# Editing a minibinder against a Monoglobus pectinilyticus protein

The starting design is a 65-residue minibinder that lays two helices against its target, the UPF0102 protein B9O19_02267 from Monoglobus pectinilyticus.

Target sequence: MSNTKETGNYGEIQASNYLVKKGYTIIARNYYGKHGEIDIIAVTPDNTTLVFVEVKTRKSKLFGYAAESIDKKKIQSIIRTAENFMFENPSEHQIRFDVIEVYYKIINNDELILDEINHIKNAFYDISNYI

Starting design: EEDDDDVEDEIKRLYFLVYMLGFKLYNKFKKNGSSPKLARLVLSISREIRQELRKIYKEYKKEKQ

Predicted complex (target, then binder):
Amino acid sequence: MSNTKETGNYGEIQASNYLVKKGYTIIARNYYGKHGEIDIIAVTPDNTTLVFVEVKTRKSKLFGYAAESIDKKKIQSIIRTAENFMFENPSEHQIRFDVIEVYYKIINNDELILDEINHIKNAFYDISNYI
Amino acid sequence: EEDDDDVEDEIKRLYFLVYMLGFKLYNKFKKNGSSPKLARLVLSISREIRQELRKIYKEYKKEKQ
């Protein structure tokens, strides 16, 4: 029997493995700040971009997937946490915010199996929201 | 009346905005090919401002005690 923490951990592991397989370098997982947390912080394969990743883990549905957007409060929480990360960890990389959706299925022994990963690059951030 | 954490958070927010704007201008100058020196200067200015913000943060933290 899976619970929300167990499925969330599964999703973050699968997203991390996906990124490594794509050539990303993982800098941090579960980075916590005053305003929230960031699931994965990684650098692109060409070492140009620091990516803040939100992982969404969902059970696969028989008749299509209902894509759910991240609400505005969660987006602001992620951005405020990234502000803290950048202040504490000076860098000269460009910045990107991504979402990785991890879809899983449960098989006969309550085992989670990976169904699909959807990597949404540049999922959110607009500097005009700050000006 | 304001929480001291609000001031600290606003310094970090300004730091981040200077960072993001610096790279936006850098990319614009680099892409247009107008001047490699201008592109590098923009990043240098961004870095200097960010360094000053870190100094301000440190001084603010000292004055809290």

The binder's first helix supplies most of the interface. Its Phe16, Tyr19 and Met20 cover a largely hydrophobic patch that includes the target's Met86, Ile95, Phe97 and Tyr125. Its acidic beginning faces the target's Lys34 and Arg80, while its far end lies along the target's Glu92, His93 and Gln94. The second helix pairs Arg47 and Arg50 with the target's Glu92, and both helices meet the target's Phe87.

Structures and outcomes alike are computed by a prediction model, not measured in an assay. Each variant is made from the best design so far, called the working design, and compared with it.

1. Binder Leu17, in the first helix, only grazes the target's Tyr125 and Ile127. Does Leu17Ile help or harm predicted binding? Neither, really, so leucine stays. Isoleucine brushes the target's Ile127 and Ile131, and binder Lys12 loses its salt bridge to the target's Glu88. Exchanging similar hydrophobic side chains probably matters little where contact is so light.

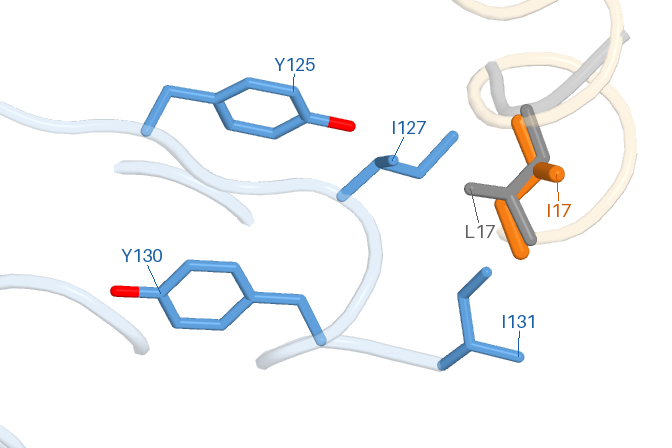
Leu17Ile near the target's Tyr125, Ile127 and Ile131, with the old side chain gray, the new one orange and target residues blue. The close-ups each come from a single predicted structure, whose polar contacts are dashed; the description keeps to bonds found in a majority of the models.

2. Binder Arg13, in the first helix, rests against the target's Glu83, close to the like charge of the target's Arg80. Is there any binding benefit from Arg13Ile? None: it is a predicted liability and is dropped. Isoleucine hardly reaches either residue. The charge repulsion is gone, but a short, branched hydrocarbon seems a poor partner for this charged surface.

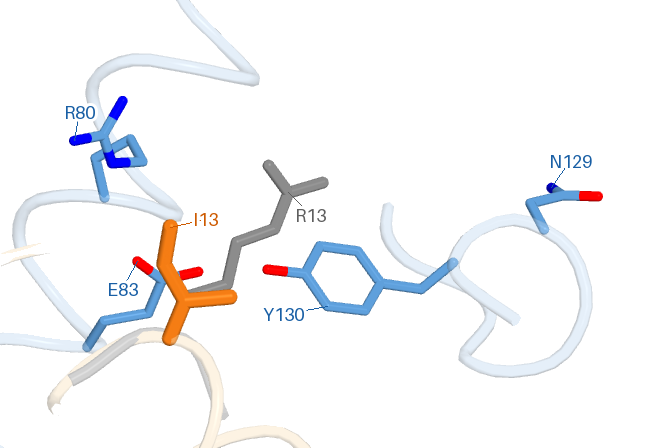
Arg13Ile beside the target's Arg80 and Glu83.

3. Binder Glu2, in the opening loop, has no lasting contact with the target. Would you agree that Glu2Asp makes a better binder than the working design? The prediction disagrees: the two are about equal, and glutamate stays. Aspartate finds no steady partner either, as might be expected when the same charge remains outside the interface.

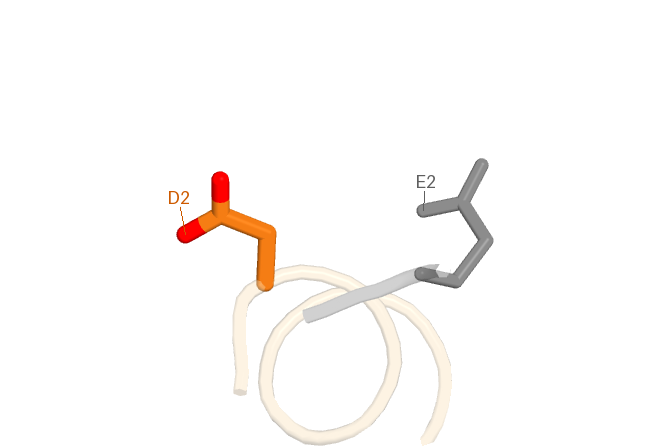
Glu2Asp, with the old binder laid onto the new pose and no target residue near enough to draw.

4. Binder Asn27, late in the first helix, hydrogen-bonds to the target's Gln94. Could Asn27Ser cost the binder some of its grip? Yes, the modelled grip loosens, and the edit is set aside. Serine makes only glancing contact with that glutamine, although binder Tyr19 gains contact with the target's Glu92. Serine is probably too short to keep the hydrogen bond, and in this design nothing appears to make up for it.

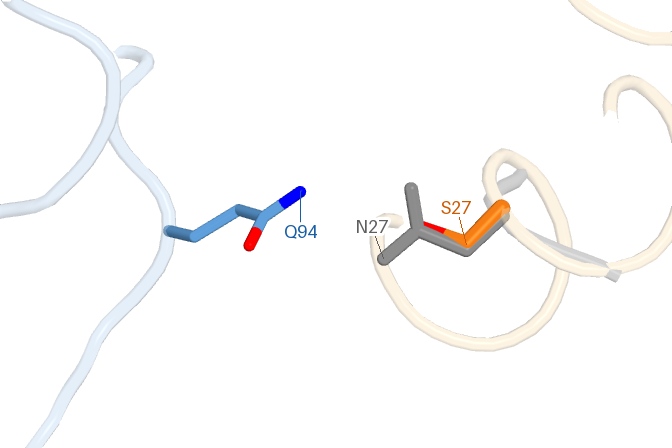
Asn27Ser beside the target's Gln94.

5. Binder Phe23, in the first helix, lies against the target's Glu92, His93 and Gln94. Is the Phe23Trp variant a stronger binder than the working design? Yes, it is predicted to be stronger, and it becomes the working design. Tryptophan rests on the target's His93 and Gln94 and adds a hydrogen bond to the His93 backbone. Its ring carries an NH donor that phenylalanine lacks, so it likely suits a site offering both a surface to cover and exposed backbone.

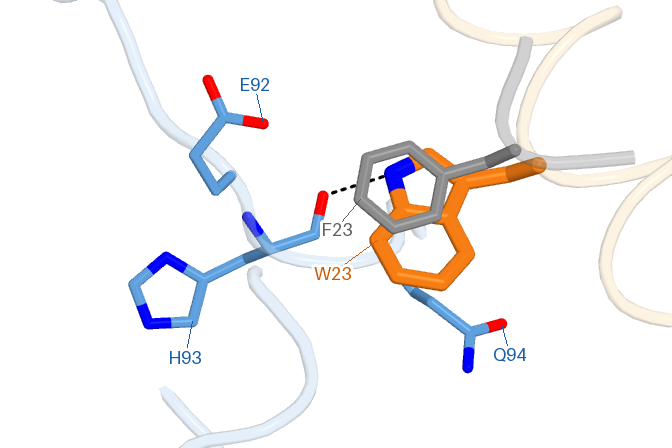
Phe23Trp with the target's Glu92, His93 and Gln94.

6. Binder Met20, midway along the first helix, now touches the target's Ile95 and Tyr125. Does Met20Val outperform the working design at binding? No, they are predicted to perform alike, and methionine stays. Valine meets the target's Ile127 instead. Among several accompanying shifts, binder Phe16 trades the target's Tyr125 for Ile79, and binder Lys24 leaves the target's Ile127. The hydrophobic patch seems to accept more than one packing arrangement.

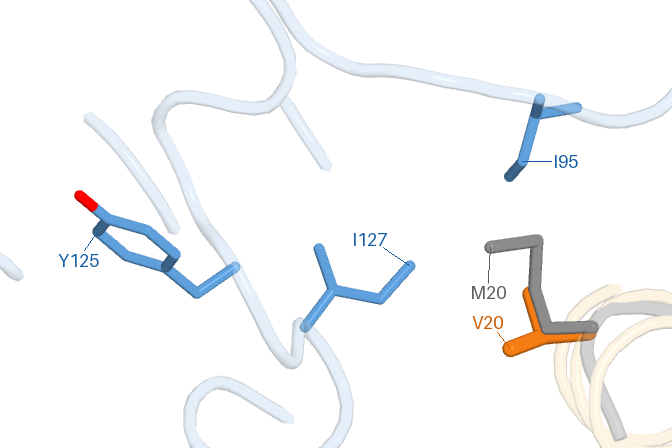
Met20Val among the target's Ile95, Tyr125 and Ile127.

7. Binder Arg54, in the second helix, leans on the target's Phe87 and hydrogen-bonds to its backbone. Does Arg54Lys help or harm binding? It helps, by prediction, and is carried forward alongside Trp23. Lysine keeps the positive charge and makes the same interactions with that phenylalanine, so the contacts do not explain the gain.

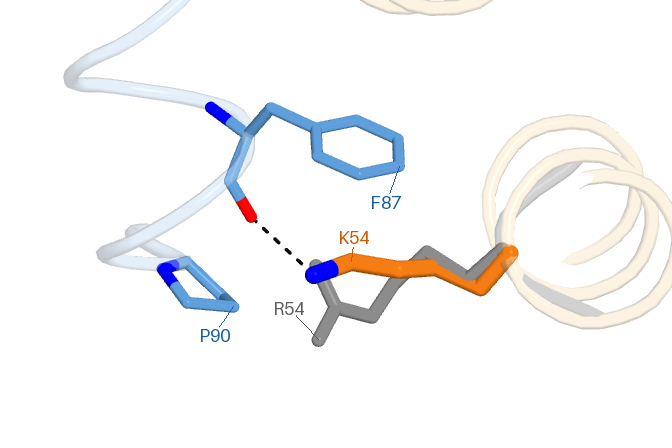
Arg54Lys near the target's Phe87 and Pro90.

8. Binder Tyr15 meets the target's Phe87 from the first helix. Does Tyr15Phe bring any binding benefit? No benefit and no harm are predicted, so tyrosine stays. Phenylalanine preserves the contact, while binder Phe16 loses touch with the target's Ile95. The aromatic ring probably does the work at this position, with little help from the hydroxyl.

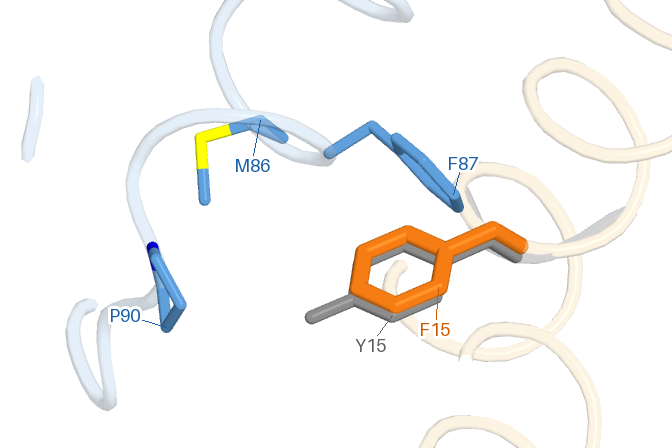
Tyr15Phe with the target's Met86, Phe87 and Pro90.

9. Binder Ile11, a helical turn earlier, also touches the target's Phe87 in the working design. Suppose someone claims that Ile11Phe binds better: should you agree? No, predicted binding is about equal, and isoleucine stays. Despite its size, the new ring only skims the target's Phe87, which suggests that the extra bulk does not become useful contact.

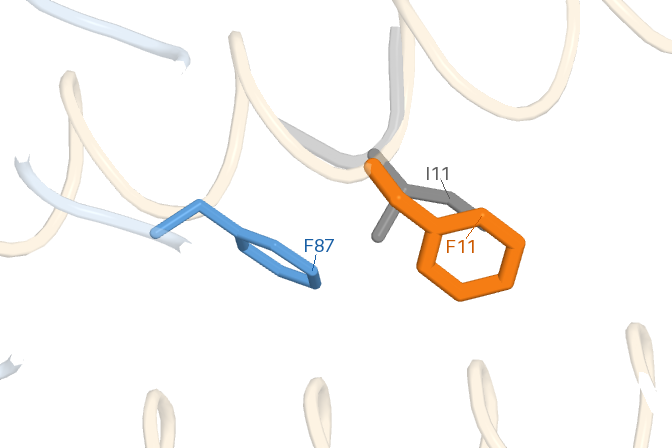
Ile11Phe beside the target's Phe87.

10. Binder Arg13 still lies against the target's Glu83 and near its Arg80. Could Arg13Gln loosen the binder's hold? No, the computed hold stays as before, and arginine is retained. Glutamine keeps the contact with the target's Glu83, and binder Leu21 reaches the target's Ile127. Unlike isoleucine, glutamine is polar and maintains that glutamate contact, which may matter more here than a positive charge.

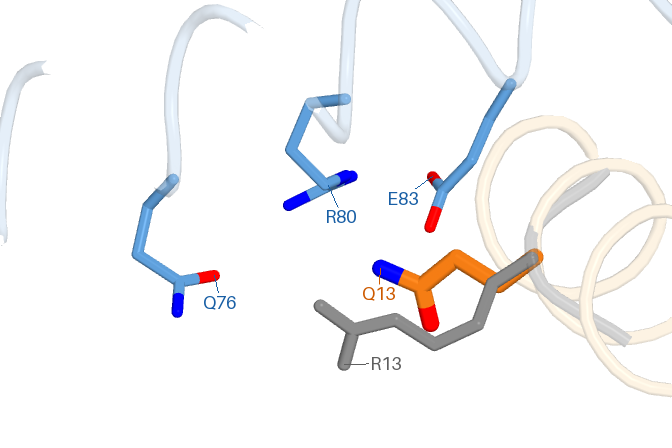
Arg13Gln near the target's Gln76, Arg80 and Glu83.

11. Binder Asp9, early in the first helix, forms a salt bridge with the target's Lys34 and a hydrogen bond with its His35. Does Asp9Asn make a stronger binder? No, an equivalent one in the model, so aspartate stays. Asparagine keeps the hydrogen bond and gives up the salt bridge, while binder Leu21 gains contact with the target's Ile127. The charge pair apparently contributes little.

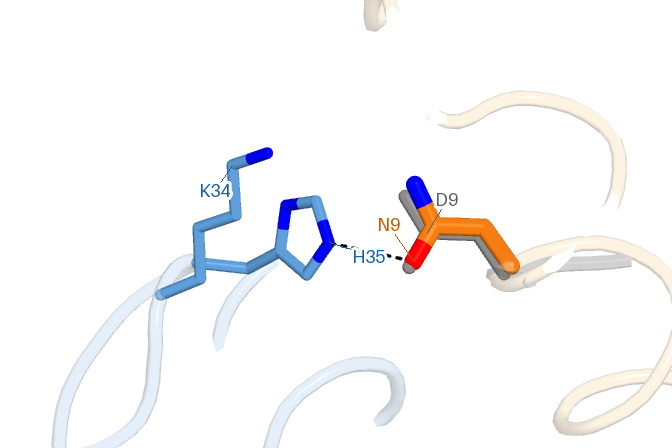
Asp9Asn with the target's Lys34 and His35.

12. Binder Asn27 still makes its hydrogen bond to the target's Gln94. Does the Asn27Thr variant outperform the working design? No, their predicted binding is alike, and asparagine stays. Threonine, like serine, only grazes that glutamine, while binder Met20 picks up the target's Ile127. Losing the hydrogen bond is therefore not always costly. Threonine's extra methyl group or the presence of binder Trp23 might cushion the loss, but the two variants come from different working designs, so the cause is unsettled.

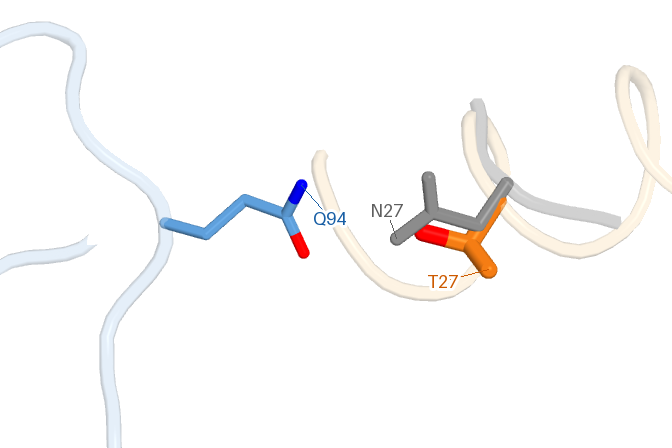
Asn27Thr beside the target's Gln94.

13. Binder Tyr19, in the first helix, contacts the target's Met86, Ser91, His93 and Ile95, with hydrogen bonds to the backbone of Ser91 and His93. Does Tyr19His help or harm binding? It is predicted to help, and joins Trp23 and Lys54 in the working design. Histidine keeps the bond to the target's His93 and sits against its Glu92 and Ile95. Elsewhere, binder Trp23 adds a hydrogen bond to the target's Glu92 backbone, binder Glu10 pairs with the target's Arg80, and binder Leu21 meets the target's Ile127. The smaller ring may let the whole helix settle more favorably.

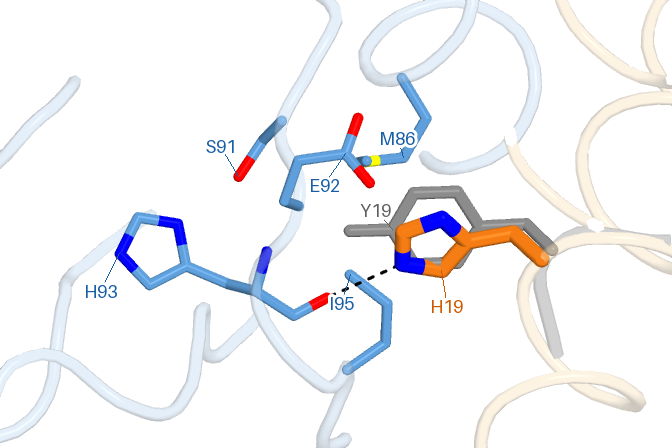
Tyr19His among the target's Met86, Ser91, Glu92, His93 and Ile95.

14. Binder Asp9 pairs with the target's Lys34 and both touches and hydrogen-bonds to its His35. Is anything gained from Asp9Leu? Predicted binding neither gains nor suffers, and aspartate stays. Leucine abandons those contacts and merely brushes the target's Arg80. Binder Asp5 and Glu10 lose their salt bridges, but binder Asp3 forms one with the target's Lys34. The binder's many nearby acids can probably stand in for one another.

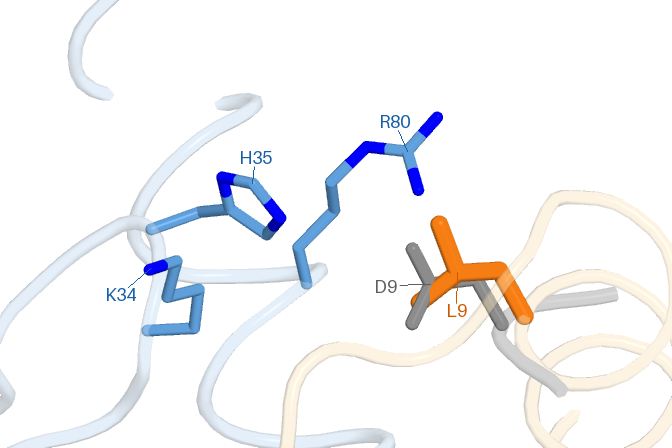
Asp9Leu near the target's Lys34, His35 and Arg80.

15. Binder Glu10, in the first helix, now has a salt bridge to the target's Arg80. Is it fair to say that Glu10Gln makes a better binder? No, it is computed to be about equal, and glutamate stays. Glutamine has no stable target contact. Binder Asp5 switches from the target's Lys34 to its Arg80, and binder Asp6 takes over the lysine, again suggesting interchangeable charge pairs.

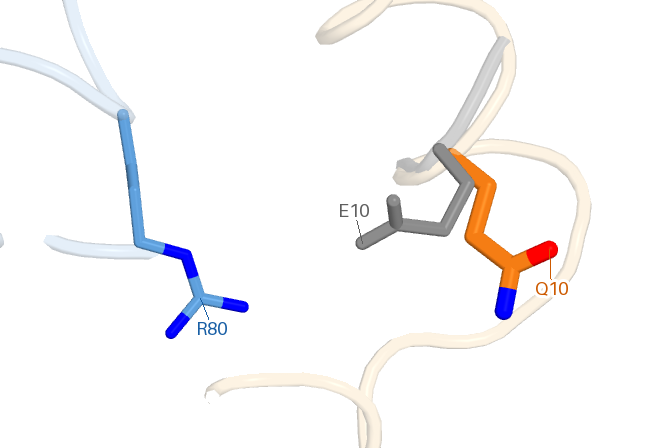
Glu10Gln near the target's Arg80.

16. Binder Tyr15 still rests on the target's Phe87, now with binder His19 a turn away. Could Tyr15Phe cost some grip in this setting? No, the predicted grip is unchanged, and tyrosine stays. Phenylalanine touches the target's Phe87 and Pro90, while binder Glu10 and Arg13 lose their salt bridge and packing, respectively, with the target's Arg80. The hydroxyl looks dispensable in both settings.

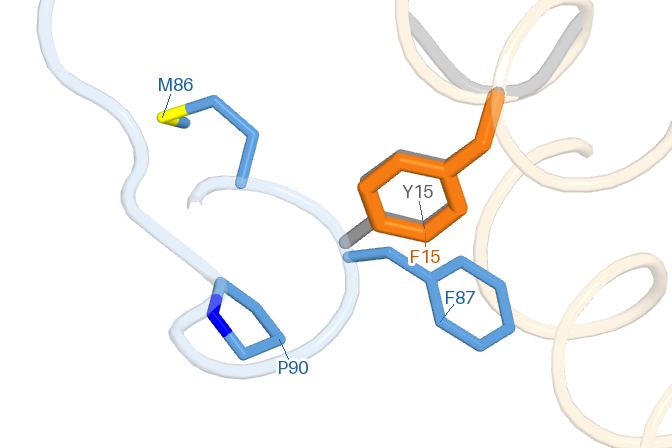
Tyr15Phe alongside the target's Met86, Phe87 and Pro90.

17. Binder Arg13 now lies against the target's Arg80 and Glu83 and forms a salt bridge with the latter. Is the Arg13Asn variant stronger than the working design? No, its modelled binding is equivalent, and arginine stays. Asparagine touches the target's Glu83 and hydrogen-bonds to it. Together with the glutamine and isoleucine variants, this suggests that a polar side chain reaching that glutamate is sufficient.

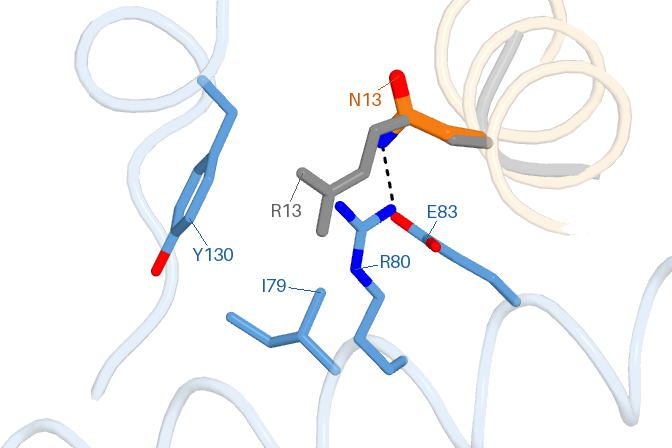
Arg13Asn with the target's Ile79, Arg80, Glu83 and Tyr130.

18. Binder Lys54 lies along the target's Phe87 and donates a hydrogen bond to its backbone. Does Lys54Gln outperform the working design at binding? No, the two are expected to perform alike, and lysine stays. Glutamine makes both interactions, so a positive charge seems unnecessary. Arginine makes them too, which leaves its poorer showing unexplained.

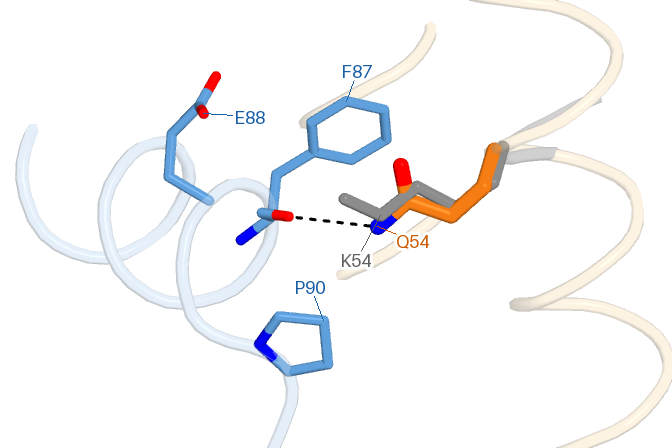
Lys54Gln near the target's Phe87, Glu88 and Pro90.

19. Binder Trp23 covers the target's Glu92, His93 and Gln94 and hydrogen-bonds to the backbone of the first two. Does Trp23Gln help or harm binding? It harms predicted binding, so tryptophan stays. Glutamine retains only the bond to the target's Glu92 and the contact with its Gln94, though binder His19 gains contact with the target's Met86. A flexible amide can supply a donor, but it probably cannot replace the broad face of the ring.

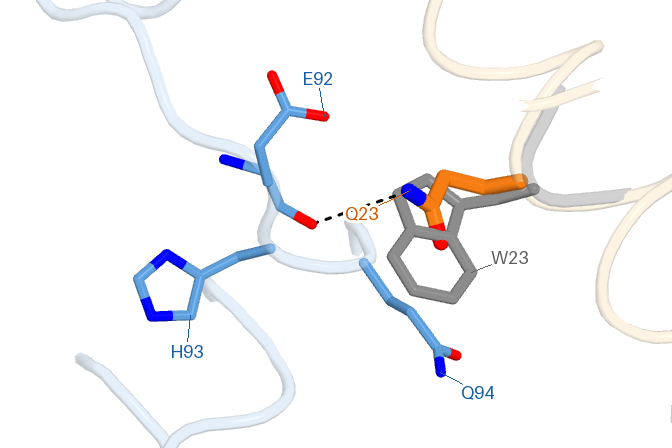
Trp23Gln with the target's Glu92, His93 and Gln94.

The best design overall carries Tyr19His, Phe23Trp and Arg54Lys. It is predicted to bind far better than the starting design, and its interface is modelled with confidence.

Final design: EEDDDDVEDEIKRLYFLVHMLGWKLYNKFKKNGSSPKLARLVLSISREIRQELKKIYKEYKKEKQ

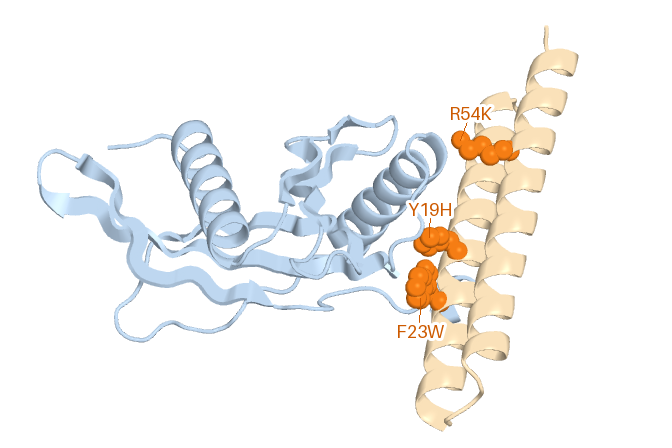
The whole final complex, with the target pale blue, the binder pale orange and the side chains that differ from the start as orange spheres.

The predictions favor a binder that follows the target's Glu92 to Ile95 stretch with rings that can also hydrogen-bond to backbone. Histidine does better than tyrosine at binder position 19, and tryptophan does better than phenylalanine or glutamine at 23. Next to these, binder Phe16 and Met20 cover the hydrophobic patch around the target's Ile95 and Tyr125. Valine is tolerated at 20, while the case for Phe16 rests on its contacts alone.

Around the target's Phe87, the predictions accept tyrosine or phenylalanine at binder position 15 and prefer lysine to arginine at 54, where glutamine does as well as lysine. Toward the target's Glu83, they favor a polar residue at binder position 13. The acids facing the target's Lys34 and Arg80 appear to share their job, since binder Asp9 or Glu10 can each lose its charge without a predicted cost.

The edits the predictions disfavor are isoleucine at binder position 13, glutamine in place of the large ring at 23, and serine at 27, although threonine is tolerated there in a later working design.